The target is the psi subunit of DNA polymerase III from Bacteroidota, or possibly one domain of it. The site is a largely helical surface mixing charged and hydrophobic side chains, and the binder is a nanobody. Every structure and every gain or loss of binding described here is a computational prediction, unconfirmed by experiment.

Target: METALFESIFSEQLYTVNTAPTIVITQPWEKIEIEERTLLSKILSALRLSLETVSIKYQPSLDLSHWAQKPKHLIYFGEPVKGLPQYEVVEANGVSIVISESLKDLLPNDATRKKLWLALKKQFSV

Starting nanobody: DVQLQASGGGSVQAGGSLRLSCVASQNFPSNDLMGWYRQVPGSQRERVALIQGRKTIYAGSVEGRFTISRDNAKNSIYLQMNNLKPEDSAVYYCRAYGIFDYWGQGTQVTVSS

Numbering runs sequentially along each chain rather than following an antibody scheme. In the starting design, the first lead, the nanobody's framework residues Tyr37 and Arg47 join Arg95 of its CDR3 loop around target Glu35. CDR1 reaches target Lys42, CDR2 rests on target Ile34, and CDR3 extends to target Arg113.

## Mutant 1

Tyr97Val + Ile99Gln edits CDR3. Tyr97 packs against and hydrogen-bonds to target Glu35, while Ile99 lies on target Lys42, Ile43 and Trp117, its backbone bonding to Arg113. The pair is predicted to weaken binding greatly. No reliable bound structure emerges, so the loss cannot be traced to either edit.

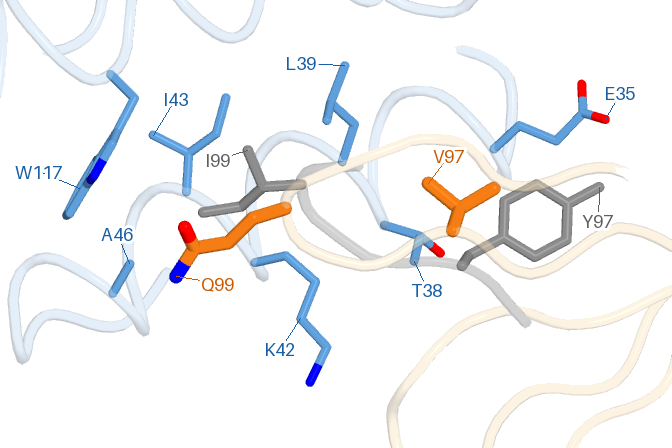
Tyr97Val + Ile99Gln, with old side chains gray, new ones orange, and target residues, including Glu35, Lys42 and Ile43, blue. Only one of the repeated predictions is pictured each time, with dashes for its possible hydrogen bonds; the discussion ignores those that don't recur across predictions.

## Mutant 2

In Gly98Pro + Phe100Leu, the glycine being replaced grazes target Leu39 and Lys42, and the phenylalanine rests on target Arg113 and Lys114. Binding is predicted to weaken sharply, with no dependable placement of the nanobody. Proline may restrict the loop's shape, though the lost ring could also matter.

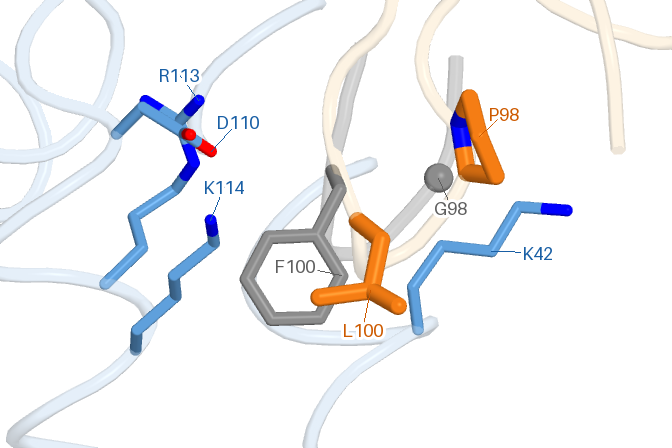
Gly98Pro + Phe100Leu near target Lys42, Arg113 and Lys114.

## Mutant 3

Ile99Phe + Asp101Glu enlarges the residue on target Lys42, Ile43 and Trp117 and lengthens the acid paired with target Arg113. This is predicted to weaken binding severely, leaving the complex uncertain. Both edits preserve chemical class, so size or shape may be the problem.

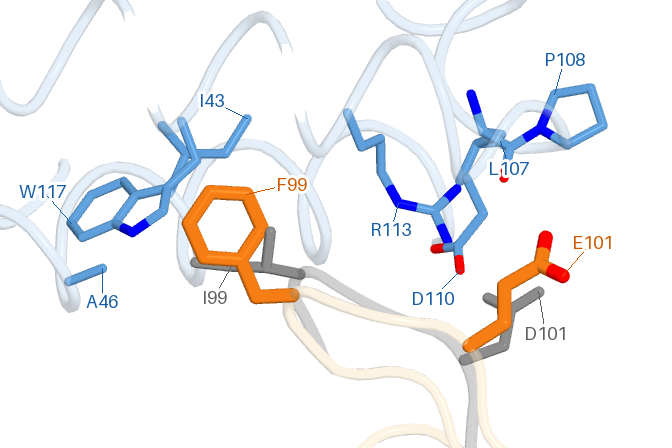
Ile99Phe + Asp101Glu with target Ile43, Arg113 and Trp117.

## Mutant 4

Asp32Ser + Tyr97Ile replaces a salt-bridge partner of target Lys42 and a hydrogen-bond partner of target Glu35. The mutant is predicted to weaken binding substantially and yields no trustworthy complex. Giving up both polar interactions together is a possible cause.

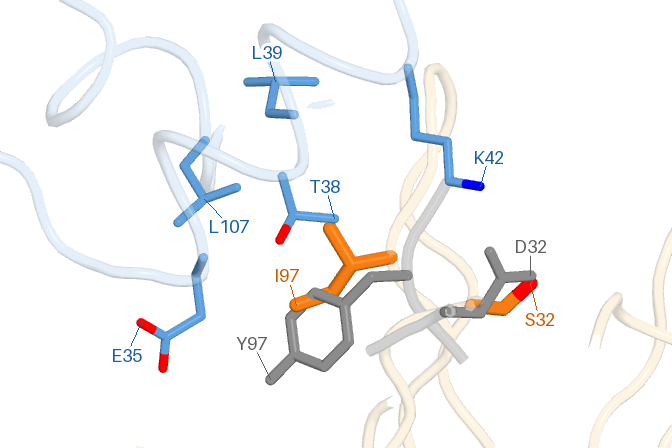
Asp32Ser + Tyr97Ile beside target Glu35, Thr38 and Lys42.

## Mutant 5

Asp32Glu + Asp101Asn alters two acids: Asp32 pairs with target Lys42, and Asp101 pairs with target Arg113 while sitting near the like-charged Asp110. Binding is predicted to stay about the same, so the starting design remains the current lead.

Glu32 keeps the salt bridge, and Asn101 hydrogen-bonds to target Asp110, Arg113 and the Leu107 backbone. These bonds and other new CDR3 contacts may only repay the lost charge pairing with Arg113.

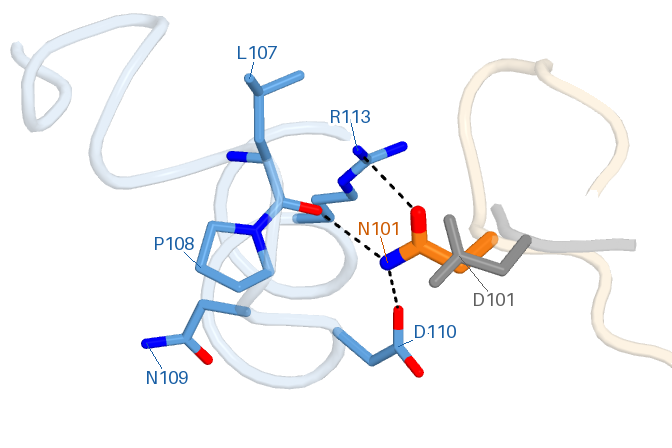
Asp101Asn among target Leu107, Asp110 and Arg113.

## Mutant 6

Ile57Tyr + Tyr97Val changes a CDR2 residue resting on target Ile34 and the tyrosine bonded to target Glu35. The combination is predicted to strengthen binding greatly and becomes the current lead.

Tyr57 makes no lasting contact, but Val97 fits against target Glu35 and Thr38. Nanobody Asn31 and Gln52 gain hydrogen bonds to target Lys42 and Thr38, respectively, and Arg47 gains a salt bridge to target Glu33, while packing on target Lys114 and Trp117 disappears. The smaller valine may let the nanobody settle differently, although its presence in mutant 1 shows that the accompanying edit matters.

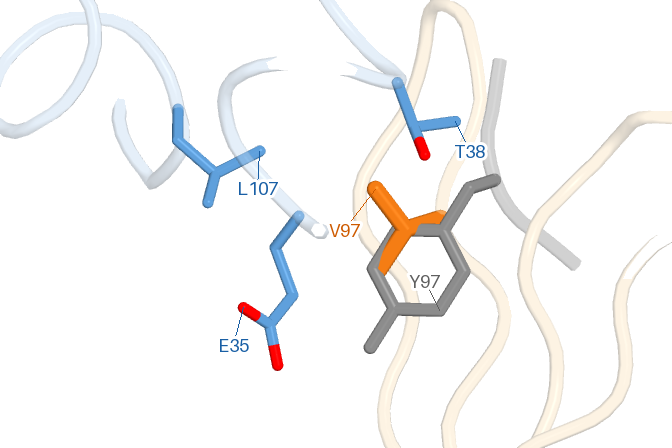
Tyr97Val with target Glu35, Thr38 and Leu107.

## Mutant 7

Before Asn31Asp + Ile99Gln, Asn31 hydrogen-bonds to target Lys42, and Ile99 touches target Ile43 with its backbone bonded to Arg113. The edits are predicted to leave binding essentially unchanged and are not kept. Asp31 forms a salt bridge with Lys42, whereas Gln99 only brushes the target, so a gain and a loss may cancel.

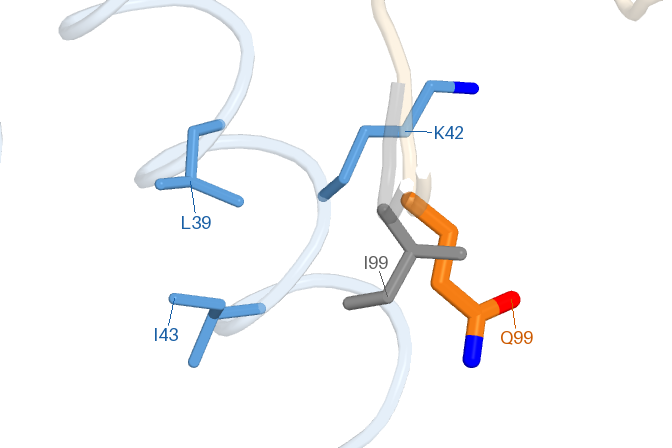
Ile99Gln near target Leu39, Lys42 and Ile43.

## Mutant 8

Pro29Ser + Asn31Asp edits CDR1, where Pro29 skims target Lys42 and Asn31 hydrogen-bonds to it. This mutant is predicted to strengthen binding, and both edits carry forward. Ser29 remains marginal, while Asp31 joins Asp32 in pairing with the lysine. The added charge attraction is the likeliest reason, though serine may contribute.

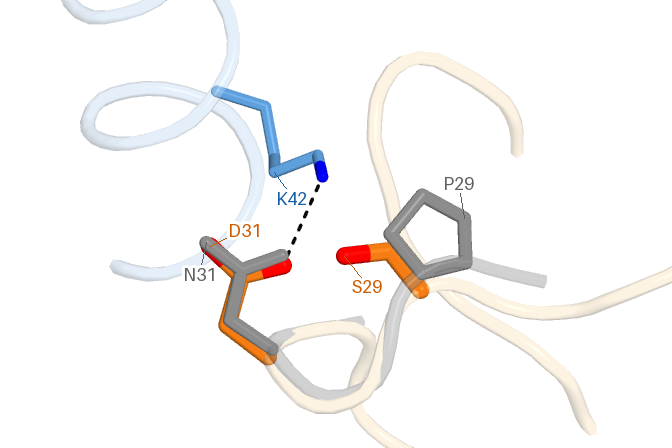
Pro29Ser + Asn31Asp beside target Lys42.

## Mutant 9

Leu33Arg + Val97Thr replaces two hydrophobic residues lying on target Glu35 and Thr38, with Leu33 also touching target Ile34. Binding is predicted to weaken drastically, and no reliable pose results. Despite the charge on Glu35, this patch may prefer nonpolar partners for its carbon atoms.

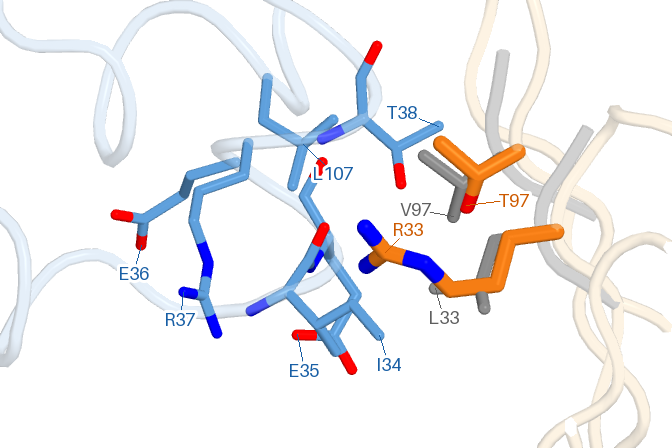
Leu33Arg + Val97Thr overlaid on the earlier design's pose, with target Ile34, Glu35 and Thr38.

## Mutant 10

Asp32Leu + Phe100Trp swaps an acid paired with target Lys42 and a ring that now only grazes target Arg113. Together they are predicted to weaken binding greatly. Trp100 spreads over target Asp110, Arg113 and Lys114, but Leu32 has no stable contact, and nanobody Gln52 loses its bond to target Thr38. The extra packing apparently cannot replace those polar links.

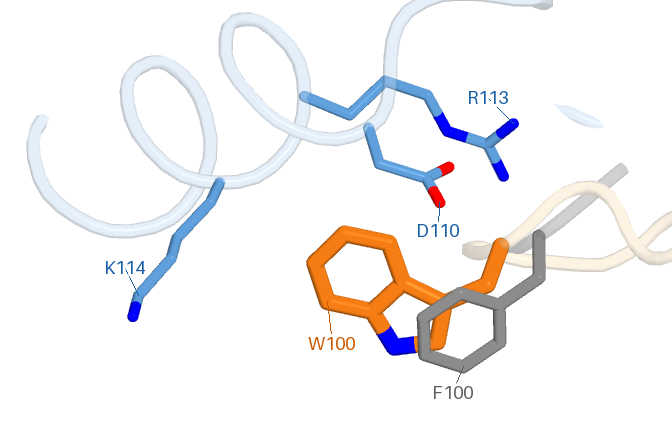
Phe100Trp with target Asp110, Arg113 and Lys114.

## Mutant 11

Ser29Gln + Asp32Glu lengthens two side chains, the first brushing target Lys42 and the second salt-bridged to it. Binding is predicted to weaken steeply. Gln29 has no steady contact, and Glu32 scarcely reaches the lysine. Glutamate keeps this bridge in mutant 5, so its fit probably depends on its surroundings.

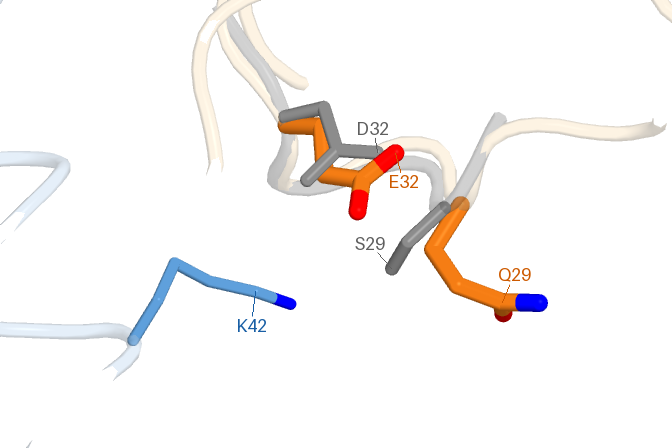
Ser29Gln + Asp32Glu near target Lys42.

## Mutant 12

Phe100Ile + Asp101Glu changes the ring skimming target Arg113 and the aspartate now resting on target Leu107. The edits are predicted to weaken binding severely, with no convincing complex. Glu101 also appears in mutant 3, which casts suspicion on the longer acid without isolating it.

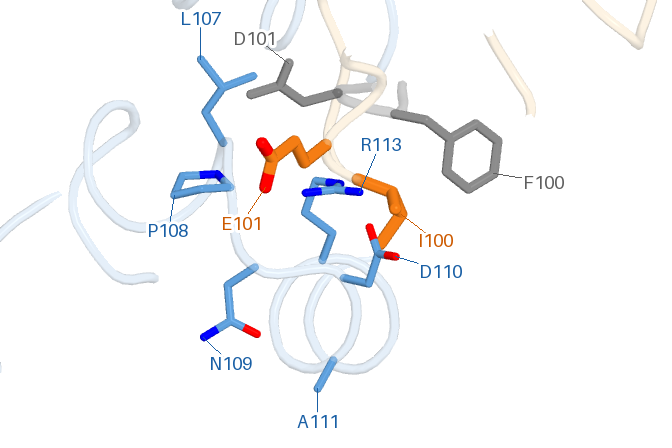
Phe100Ile + Asp101Glu overlaid on the earlier design's pose, with target Leu107, Asp110 and Arg113.

## Mutant 13

Arg54Gly + Ile99Gln replaces a CDR2 arginine with no stable target contact and an isoleucine whose backbone bonds to target Arg113. The pair is predicted to strengthen binding and becomes the current lead. Gly54 also stays clear of the target, while Gln99 lies against target Ile43. These contacts do not explain the gain, and mutants 1 and 7 carry the same glutamine without improving.

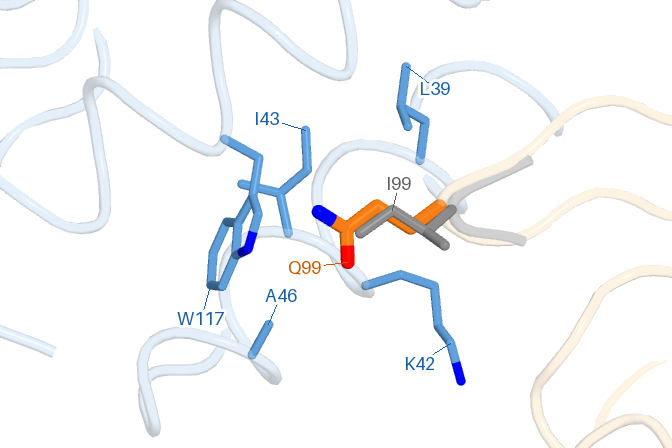
Ile99Gln among target Lys42, Ile43 and Trp117.

## Mutant 14

Val97Ile + Gln99Leu enlarges the residue on target Glu35 and Thr38 and makes the one on target Ile43 nonpolar. This is predicted to weaken binding. Those contacts persist, and Leu99 adds packing on target Lys42 and a backbone bond to Arg113, so the contacts offer no clear reason.

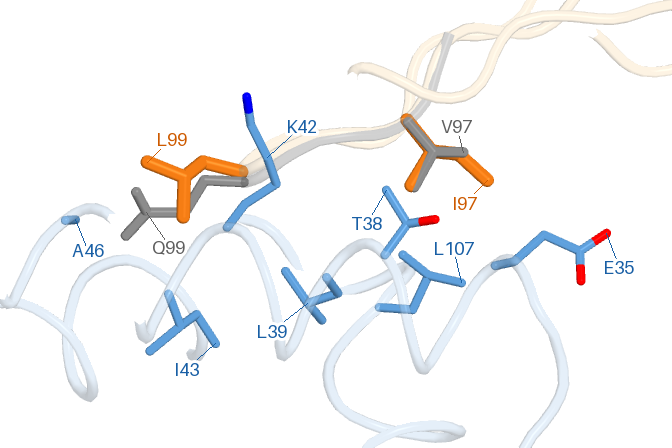
Val97Ile + Gln99Leu with target Glu35, Thr38, Lys42 and Ile43.

## Mutant 15

Gln52Trp + Phe100Trp replaces the glutamine bonded to target Thr38 and the ring lightly touching target Leu107 and Arg113. Binding is predicted to weaken sharply. Trp52 meets target Ile34 and Trp100 meets Arg113, but the Thr38 bond vanishes, and nanobody Leu33 and Gln99 leave target Glu35 and Ile43, respectively. The bulky rings may displace their neighbours.

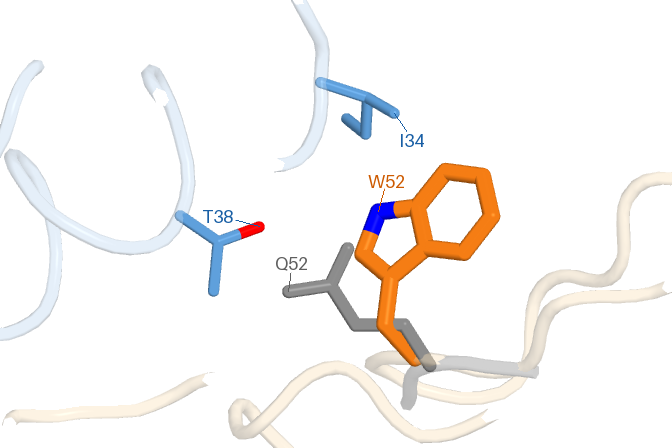
Gln52Trp beside target Ile34 and Thr38.

## Mutant 16

Val97Tyr + Gly98Leu restores tyrosine where valine contacts target Glu35 and Thr38, and adds a side chain where glycine skims target Thr38, Leu39 and Lys42. The mutant is predicted to weaken binding greatly and has no dependable pose. Crowding against the helix is a plausible cause.

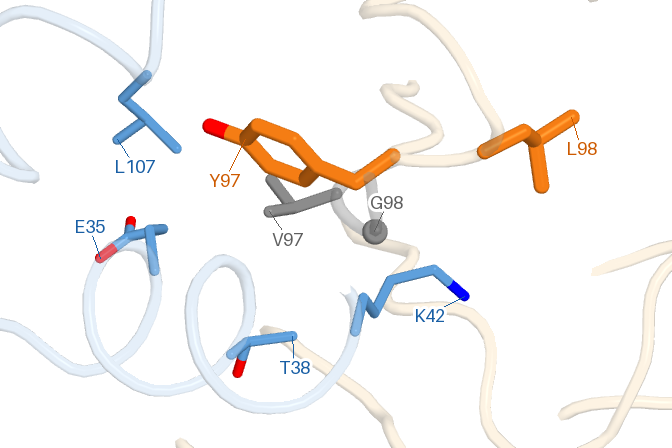
Val97Tyr + Gly98Leu near target Glu35, Thr38 and Lys42.

## Mutant 17

Ser29Leu + Asp32Asn alters the serine grazing target Lys42 and neutralizes an acid paired with it. Binding is predicted to weaken substantially. Leu29 stays peripheral, Asn32 offers only a hydrogen bond, and nanobody Gln99 shifts from target Ile43 toward Lys42 and Arg113. The missing charge probably contributes.

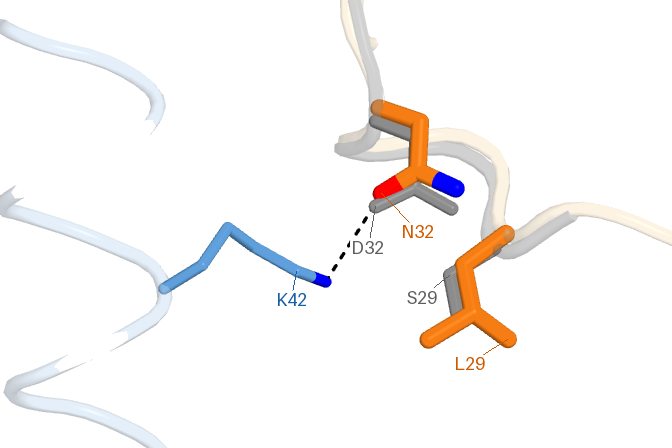
Ser29Leu + Asp32Asn with target Lys42.

## Mutant 18

Asp31Asn + Val97Ile neutralizes the other acid paired with target Lys42 and enlarges the valine on target Glu35 and Thr38. These edits are predicted to weaken binding severely. Asn31 hardly contacts the lysine, Ile97 additionally reaches target Leu107, and Gln99 loses target Ile43. The broken salt bridge is a likely factor, though isoleucine also accompanies losses in mutants 4 and 14.

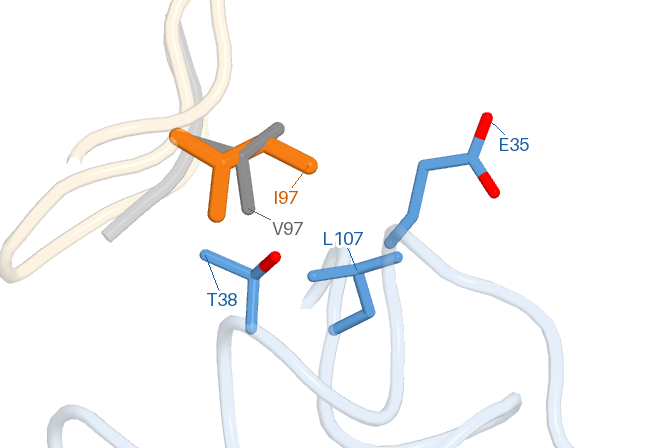
Val97Ile among target Glu35, Thr38 and Leu107.

## Mutant 19

Phe100Leu + Asp101Ile replaces the ring brushing target Leu107 and Arg113 and the acid lying against Leu107. Binding is predicted to weaken drastically. Without a reliable complex the cause stays unclear, and the current lead stands.

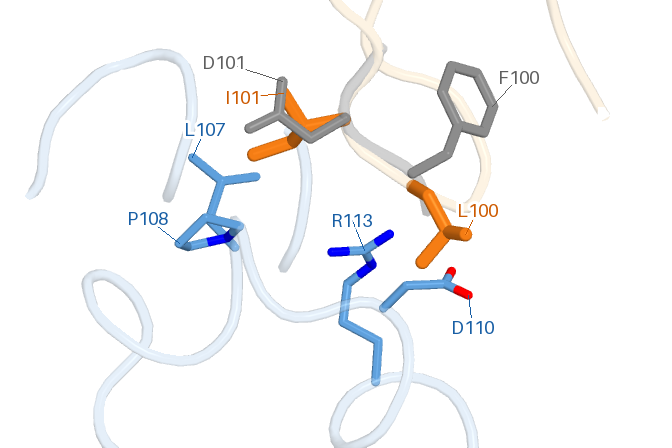
Phe100Leu + Asp101Ile overlaid on the earlier design's pose, with target Leu107, Asp110 and Arg113.

## What the target wants

The best design overall is mutant 13, predicted to bind far more strongly than the start. It carries Pro29Ser + Asn31Asp + Arg54Gly + Ile57Tyr + Tyr97Val + Ile99Gln.

Final nanobody: DVQLQASGGGSVQAGGSLRLSCVASQNFSSDDLMGWYRQVPGSQRERVALIQGGKTYYAGSVEGRFTISRDNAKNSIYLQMNNLKPEDSAVYYCRAVGQFDYWGQGTQVTVSS

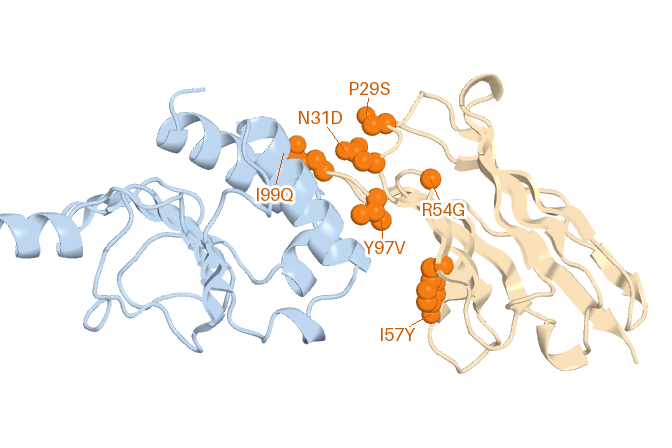
The final complex, with the target pale blue, the nanobody pale orange, and side chains differing from the start as orange spheres.

The predictions favor complementary charges around compact packing. Nanobody Asp31 and Asp32 pair with target Lys42. Nanobody Arg47, Arg95 and Tyr37, all unedited, hold target Glu35, with Arg47 also reaching target Glu33. Between these groups, the hydrophobic Leu33 and Val97 cover the target helix, and the amide of Gln52 bonds to target Thr38. In CDR3, the favored combination keeps Gly98 and Phe100, with Gln99 on target Ile43 and the short Asp101 on target Leu107.

Because the edits come in pairs, rules for single positions remain tentative. Still, the predictions argue against neutralizing either CDR1 aspartate, making positions 33 and 97 polar together, adding bulk at 52, 97 or 98, replacing Phe100, or trading salt bridges for extra packing.